# Designing a minibinder against a glyoxylase I family protein

A surface built from β-strands and rich in charged side chains poses a chemical problem: its polar groups are well served by water, and a binder must compensate for the water it displaces. Here that surface belongs to a glyoxylase I family protein from Amycolatopsis, and its partner is a 74-residue minibinder.

Target sequence: MPRSAPTGVGKKDGHKNMSKLRSVHHLALTVTDVDRSVPWYARVLELEESARRDDPETGLRKVVLRSPGDEFAVMLVQHAEQARRSFDERRTGLDHVAFKVSSHADLAEWERRLTEYGVTYTPASSSRTLPGAAVIVFRDPDGIQLEVWADPEP

Starting binder sequence: SEEDDPVVRILAGTPLRDALALVDWDYEERLRRSPGLSAAEARRVAARRRRRVDEAWRRMVRSGADSVTVRLRR

Predicted starting complex, target first:
């Protein structure tokens, strides 16, 4: 009894889209002192510490902070030996990180939050790169440039 | 000695993937910075450490503990 071979081993129709990257799973940021930066990120950005690692032999310390709703994570990494330079967005590498909120009204809430925690920031202003978008710019304890970003209103 | 072993602490509510991210660096670091290890050896060390973290995480979840601490042996 012959087994029916599948027909159509021929060419697939059209070029299918490759699998796509969906989102940024996490960021890893080098900081000078996790004892300072962890509470800052947790309090100011409302992130929650989930796990940490300490390596006494090397002095390496890592702390995973997770966003509410489990949408992304920030890992803070402290190396025992670092270049001991302040953050400089002109140096090849990271220029800044932008975190997204749902609306322009949310930006006013974030401004109040930054003020409450004593964080210096530029007031919400129109983005120069995307008309209608608005952004707040501030810095973490090591001078890493951060943004809170709202897309243009519909 | 034991006091030099890396230590991982995992808090209640942490998804397993966050805990495992803390040991994924070991594979990369051992390939780049441990000139005596082959890729196969580095994988075995990393796999062992991932299993220890996985087991500790499961114990925390089963027991309802607020956290678990696991020592990573070389």
């Amino acid at each position: 009894m012959p087994r029916s071979a599948p027909t159509g081993v021929g060419k697939k129709d059209g070029h299918k889209n490759m699998s796509k990257l969906r989102s940024v799973h996490h960021l890893a940021l080098t900081v000078t002192d996790v004892d300072r930066s962890v509470p800052w990120y947790a309090r100011v950005l409302e992130l929650e510490e989930s796990a940490r690692r300490d390596d006494p032999e090397t002095g390496l310390r890592k702390v995973v902070l997770r966003s509410p709703g489990d949408e992304f994570a920030v890992m803070l990494v402290q190396h025992a030996e670092q270049a001991r330079r302040s953050f400089d967005e002109r140096r090849t590498g990271l220029d800044h990180v932008a975190f997204k909120v749902s609306s322009h009204a949310d930006l006013a809430e974030w401004e109040r939050r930054l003020t409450e925690y004593g964080v210096t920031y530029t007031p919400a202003s129109s983005s120069r790169t995307l008309p209608g978008a608005a952004v707040i710019v501030f810095r973490d304890p090591d001078g890493i440039q951060l943004e809170v970003w709202a897309d243009p209103e519909p | 000695s034991e006091e030099d072993d890396p230590v991982v602490r995992i808090l209640a509510g942490t998804p397993l993937r966050d805990a495992l991210a803390l040991v994924d660096w070991d594979y990369e670091e051992r390939l780049r910075r441990s000139p005596g290890l082959s890729a196969a050896e580095a994988r075995r060390v990393a796999a062992r450490r991932r299993r220890r973290v996985d087991e500790a995480w499961r114990r925390m979840v089963r027991s309802g503990a607020d956290s678990v601490t696991v020592r990573l042996r070389r």

All structures and effects below are computed, and none has been confirmed by experiment.

Initially, the binder's first strand pairs with target S50, R52 and D54, while its first helix lies against neighbouring side chains. Each candidate is compared with the reference, the best design so far, and its mutations are carried forward only if it becomes the new reference.

## Candidate 1: E3W/V7M

E3W/V7M is predicted to hurt binding. Binder loop position 3 only grazes target P56 with either side chain, and strand position 7 keeps its backbone hydrogen bond to target D54. Binder R9 now packs against the like-charged target R52, a possible cost, but the mutated sites offer no explanation.

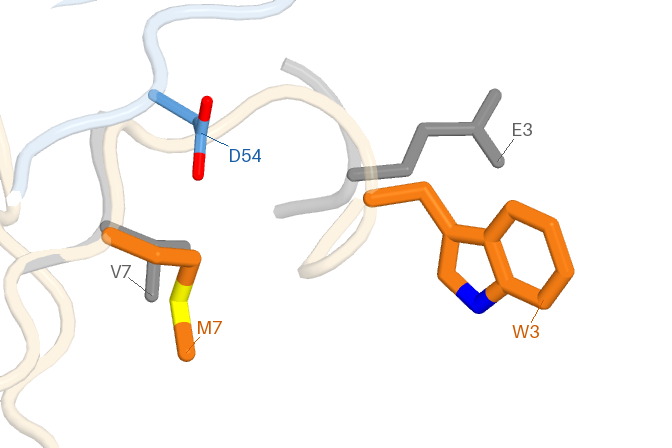
V7M and E3W with target D54, showing old side chains in gray, new ones in orange and target residues in blue. Here and below, any dashes link polar atoms that lie close in one sampled model; some don't hold up in repeat predictions, and the text doesn't count them.

## Candidate 2: G13I/D26A

Against the reference, G13I/D26A ranks far lower for predicted binding. Previously, the backbone of binder loop residue G13 hydrogen-bonds to target R66, and helix residue D26 forms a salt bridge with target R53. The variant cannot be placed reliably; a crowded loop or the missing charge could be responsible.

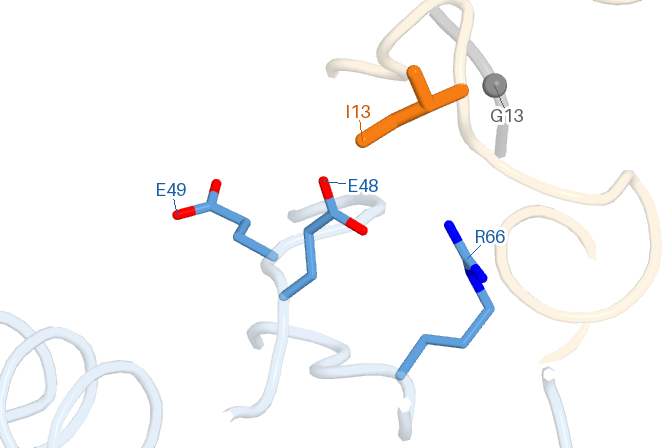
G13I with target E48, E49 and R66.

## Candidate 3: V7I/W25N

In V7I/W25N, the modelled association is stronger, making this the reference. Binder I7 retains the backbone bond to target D54, and helix position 25 still only brushes target K62. Elsewhere, binder R17 gains packing against target H25, while binder G13 loses its hydrogen bond. Isoleucine suits strands, but neither mutation can be credited alone.

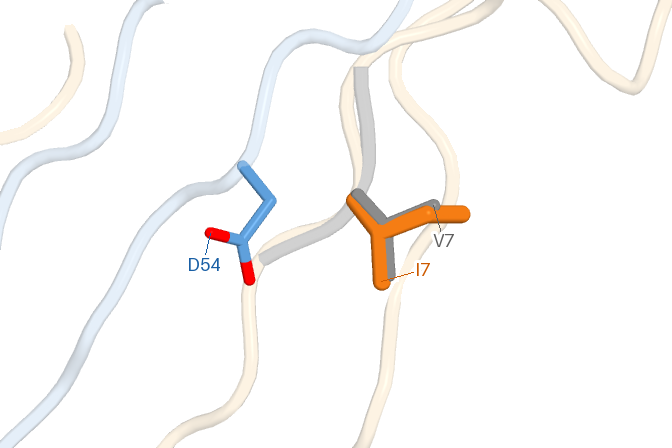
V7I with target D54.

## Candidate 4: D4Q/D26N

After D4Q/D26N, the binder is expected to bind more loosely. Its loop residue 4 advances from glancing contact to packing and hydrogen bonding with target E57, but neutral N26 loses the salt bridge to target R53. The lost charge pair plausibly outweighs the gain.

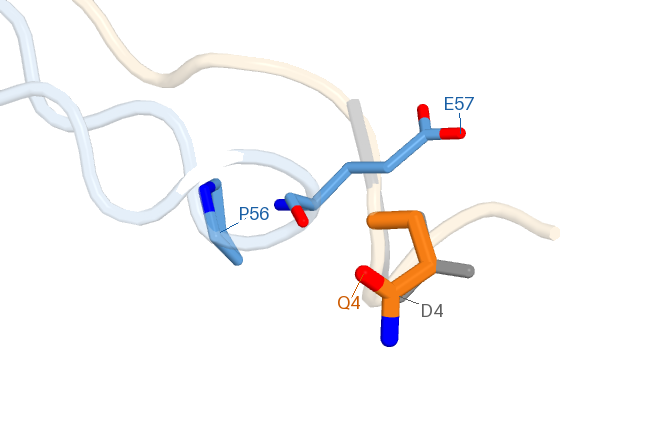
D4Q with target P56 and E57.

## Candidate 5: T14A/D18W

Bearing T14A/D18W, the binder is predicted to bind more strongly and becomes the reference. Its loop residue 14 gives up a hydrogen bond to target S50 but still rests against it. Helix residue 18 trades polar bonds with target S50 and R66 for broad packing across target H25, H26, V64, R66, F72 and A73, plus a hydrogen bond to target D70. The large indole is a tempting explanation, although either mutation could supply the gain.

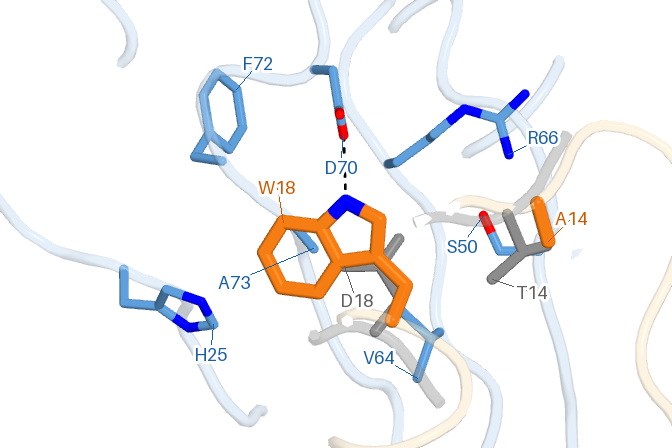
D18W and T14A with target residues including H25, S50, V64, R66 and D70.

## Candidate 6: D4R/I7V

D4R/I7V neither helps nor hurts computed binding appreciably, so the reference stands. Binder position 4 stays at the fringe of target D55, P56 and E57 despite its reversed charge. Valine, β-branched like isoleucine, preserves the backbone bond to target D54.

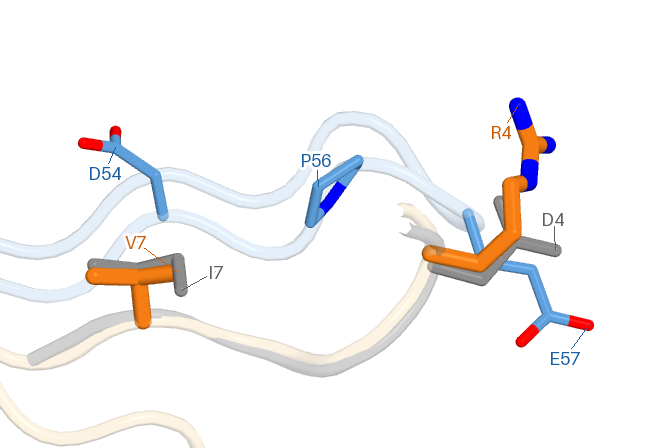
I7V and D4R with target D54, P56 and E57.

## Candidate 7: W18D/R30L

W18D/R30L ranks above the reference for predicted binding and replaces it. The restored binder D18 exchanges the broad aromatic contact for a hydrogen bond to target S50 and packing against S50 and V64. Binder helix position 30 has no persistent target contact before or after, so the contacts do not explain the gain. Leucine might act through the binder's own fold.

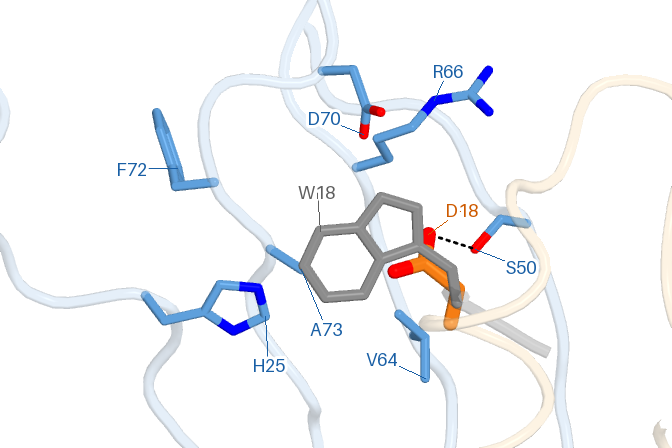
W18D with target residues including H25, S50, V64, R66 and D70.

## Candidate 8: V8A/V23I

In V8A/V23I, the modelled association is far weaker. Shortening binder strand residue V8 removes its packing against target R53, and helix position 23 loses its marginal contact there. Binder P6 and I10 also release target R53 and A51, respectively, suggesting that packing loosens along the strand.

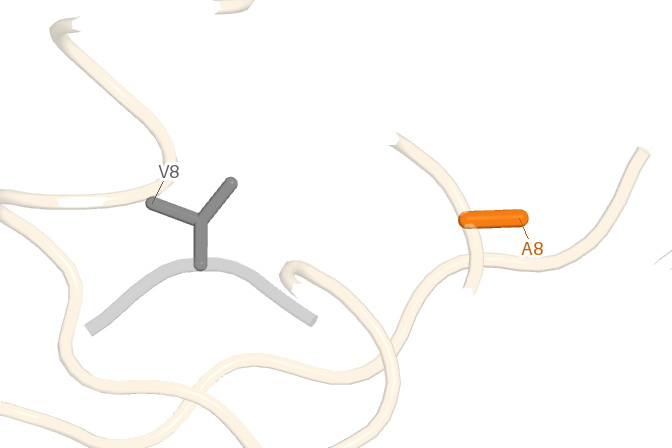
V8A, with the old binder laid onto the new pose and no target residue near enough to draw.

## Candidate 9: P6N/R9I

After P6N/R9I, the binder is expected to bind much more loosely. Its loop residue 6 stops packing against target R53 and D55, and strand residue 9 trades its backbone bond with target R52 for packing against R53. Target D54 now pairs with binder V8 instead of I7, suggesting that the strand's register, its alignment with the partner strand, slips by one residue.

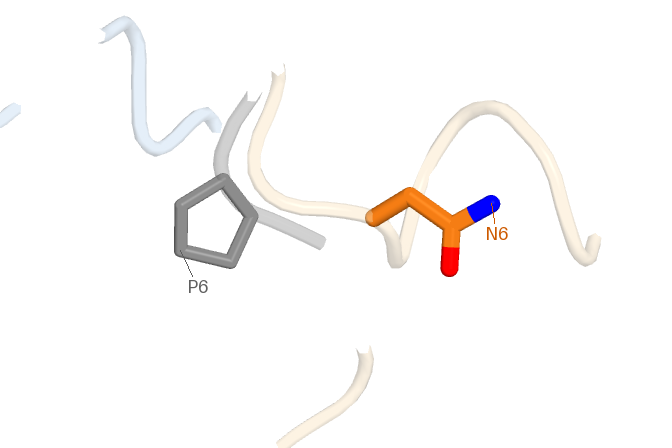
P6N, with the old binder laid onto the new pose and no target residue within drawing range.

## Candidate 10: P6V/L72K

Bearing P6V/L72K, the binder is predicted to bind far less strongly. In the reference, binder P6 rests against target R53 and D55, and loop residue L72 skims target R53. No dependable complex emerges for the variant, so losing proline's rigidity and adding positive charge near arginine remain only possible causes.

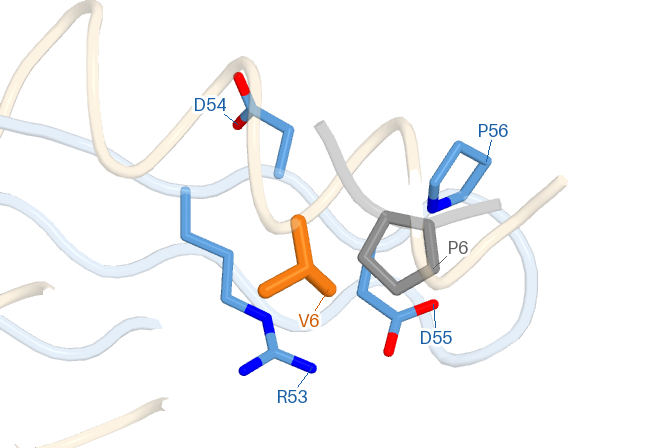
P6V laid onto the earlier design's pose, with target R53, D54, D55 and P56.

## Candidate 11: E3F/L22M

E3F/L22M greatly hurts computed binding. Binder position 3 remains peripheral. Binder helix residue L22 spans target A51, R52, R53, K62 and V64, whereas methionine loses K62 and V64, and the binder shifts. Branched leucine may fill this patch better than a flexible, unbranched chain.

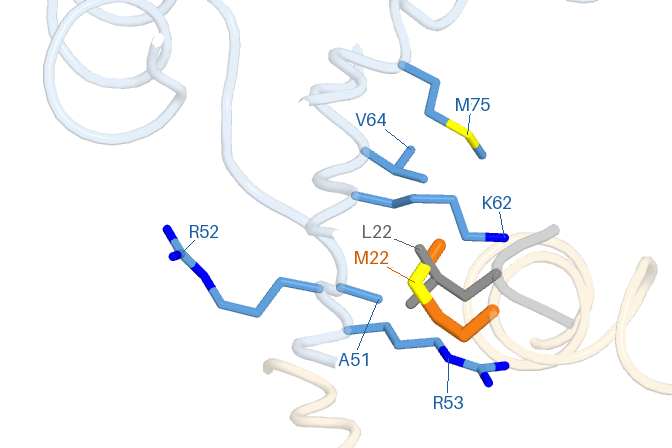
L22M with target A51, R52, R53, K62, V64 and M75.

## Candidate 12: I10M/P15A

Compared with the reference, I10M/P15A ranks far lower for predicted binding. Binder strand residue 10 loses its packing against target A51, and loop residue 15 now merely grazes target R66, where proline packs. Either loss of nonpolar contact could matter.

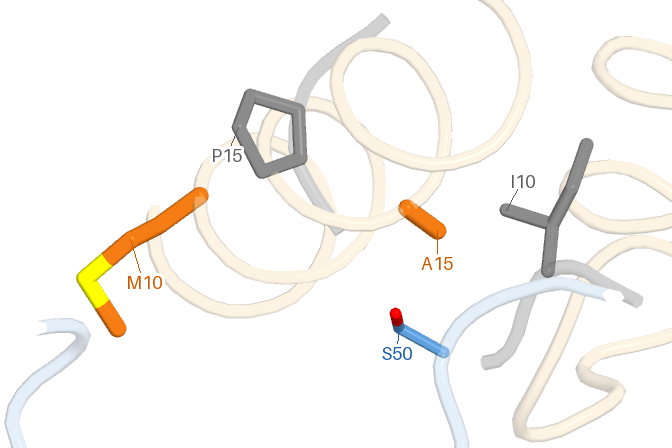
P15A and I10M with target S50, the old binder laid onto the new pose.

## Candidate 13: D5N/G13M

In D5N/G13M, the modelled association is far weaker, with no reliable bound arrangement. Binder D5 only brushes target D54 and P56 in the reference, and binder G13 makes no lasting contact. Together with candidate 2, this suggests that the loop needs glycine's flexibility or small size, though neither candidate isolates it.

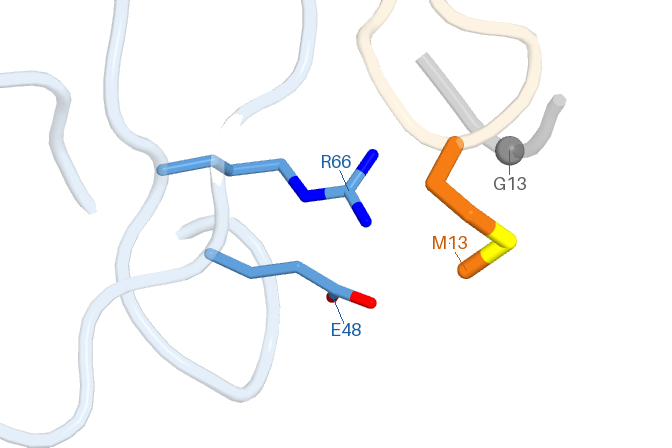
G13M laid onto the earlier design's pose, with target E48 and R66.

## Candidate 14: D18Q/L22E

After D18Q/L22E, much looser binding is expected, and the binder's placement is uncertain. In the reference, binder D18 hydrogen-bonds to target S50, and binder L22 covers the patch around target A51 and V64. Burying a carboxylate there would probably be costly, although glutamine may also contribute.

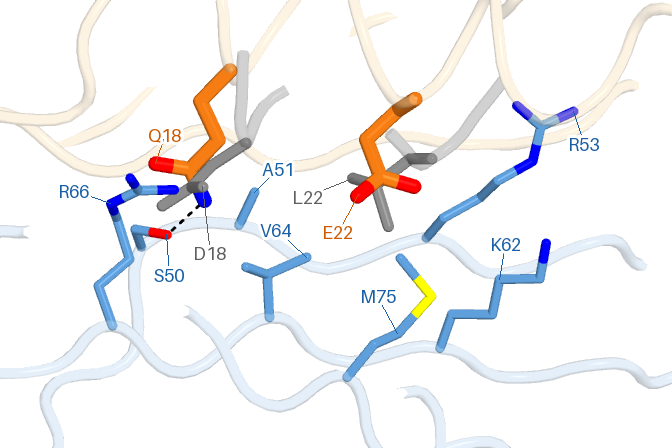
L22E and D18Q with target residues including S50, A51, R53, K62 and V64.

## Candidate 15: R9I/A19M

Bearing R9I/A19M, the binder is predicted to bind far less strongly. Its helix position 19 scarcely reaches target A51 either way. Binder residue 9 again swaps its backbone bond with target R52 for packing against R53, and target D54 again pairs with binder V8. The recurrence implicates R9I in the slip.

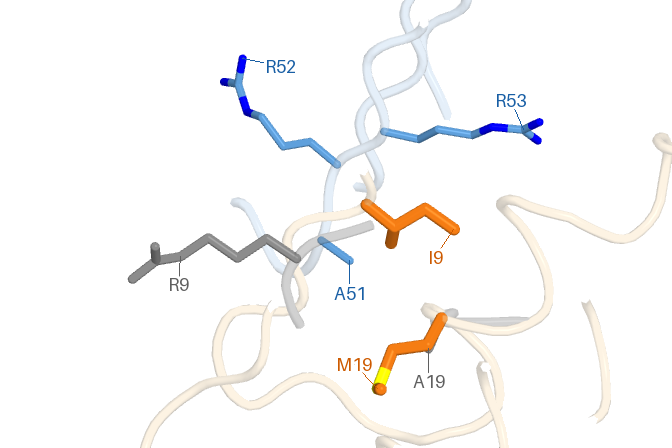
R9I and A19M with target A51, R52 and R53, the old binder laid onto the new pose.

## Candidate 16: L11P/P15F

L11P/P15F hurts computed binding. Binder strand residue 11 loses its packing against target E49 and its backbone bond to target S50, consistent with proline's lack of an amide hydrogen. Binder F15 keeps contact with target R66 and adds D70, apparently without compensating.

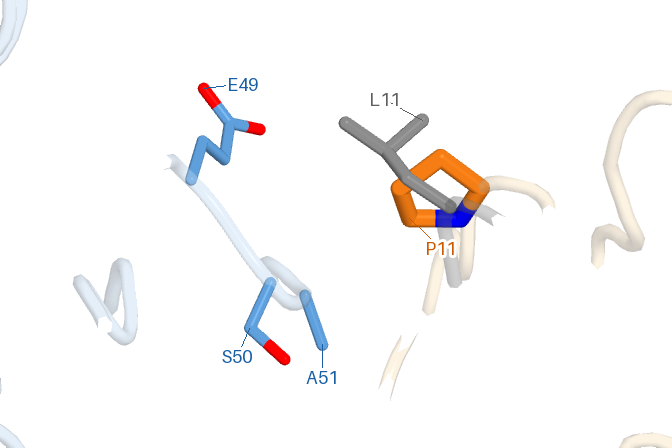
L11P with target E49, S50 and A51.

## Candidate 17: I7V/A14T

I7V/A14T ranks below the reference for predicted binding. Binder V7 keeps the backbone bond to target D54, and binder T14 regains a hydrogen bond to target S50, while binder P6 loses contact with target R53. Because candidate 6 tolerates I7V, A14T is the likelier cause, though the backgrounds differ.

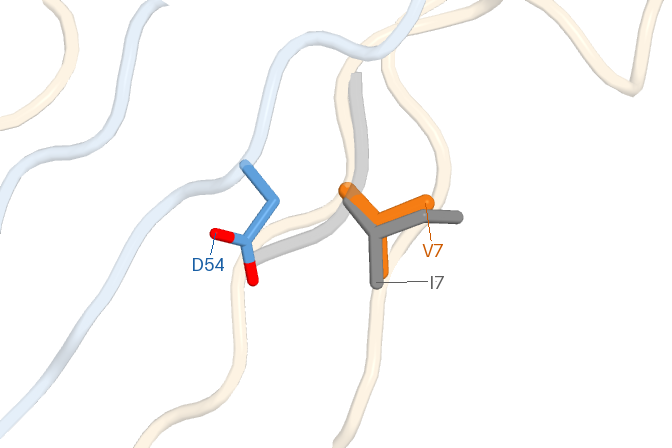
I7V with target D54.

## The final design

Candidate 7 is the best overall and ranks far above the start for predicted binding, with a confidently modelled interface. It carries V7I, T14A, W25N and R30L, with position 18 back to aspartate.

Final binder sequence: SEEDDPIVRILAGAPLRDALALVDNDYEELLRRSPGLSAAEARRVAARRRRRVDEAWRRMVRSGADSVTVRLRR

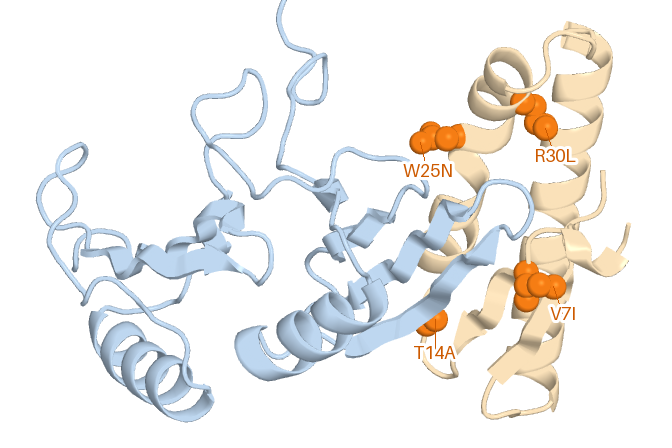
The final complex, with the target pale blue, the binder pale orange and side chains that differ from the start as orange spheres.

## What this target wants from a binder

The predictions favor a strand held in register, with binder I7, R9 and L11 pairing through their backbones with target D54, R52 and S50. Nonpolar side chains support it: binder P6 and V8 against target R53, binder I10 against target A51, and binder P15 against target R66. Small residues appear to suit binder positions 13 and 14.

On the binder's helix, they favor leucine at 22 for the patch around target A51 and V64, and complementary charges nearby: binder D26 for target R53, and binder R17 for target D70. Binder position 18 accommodates either aspartate or tryptophan.

Because the mutations come in pairs, individual preferences remain inferences. The predictions nonetheless argue against isoleucine at binder position 9, proline at 11, bulk at 13, methionine or charge at 22, and removing P6 or the charge at 26.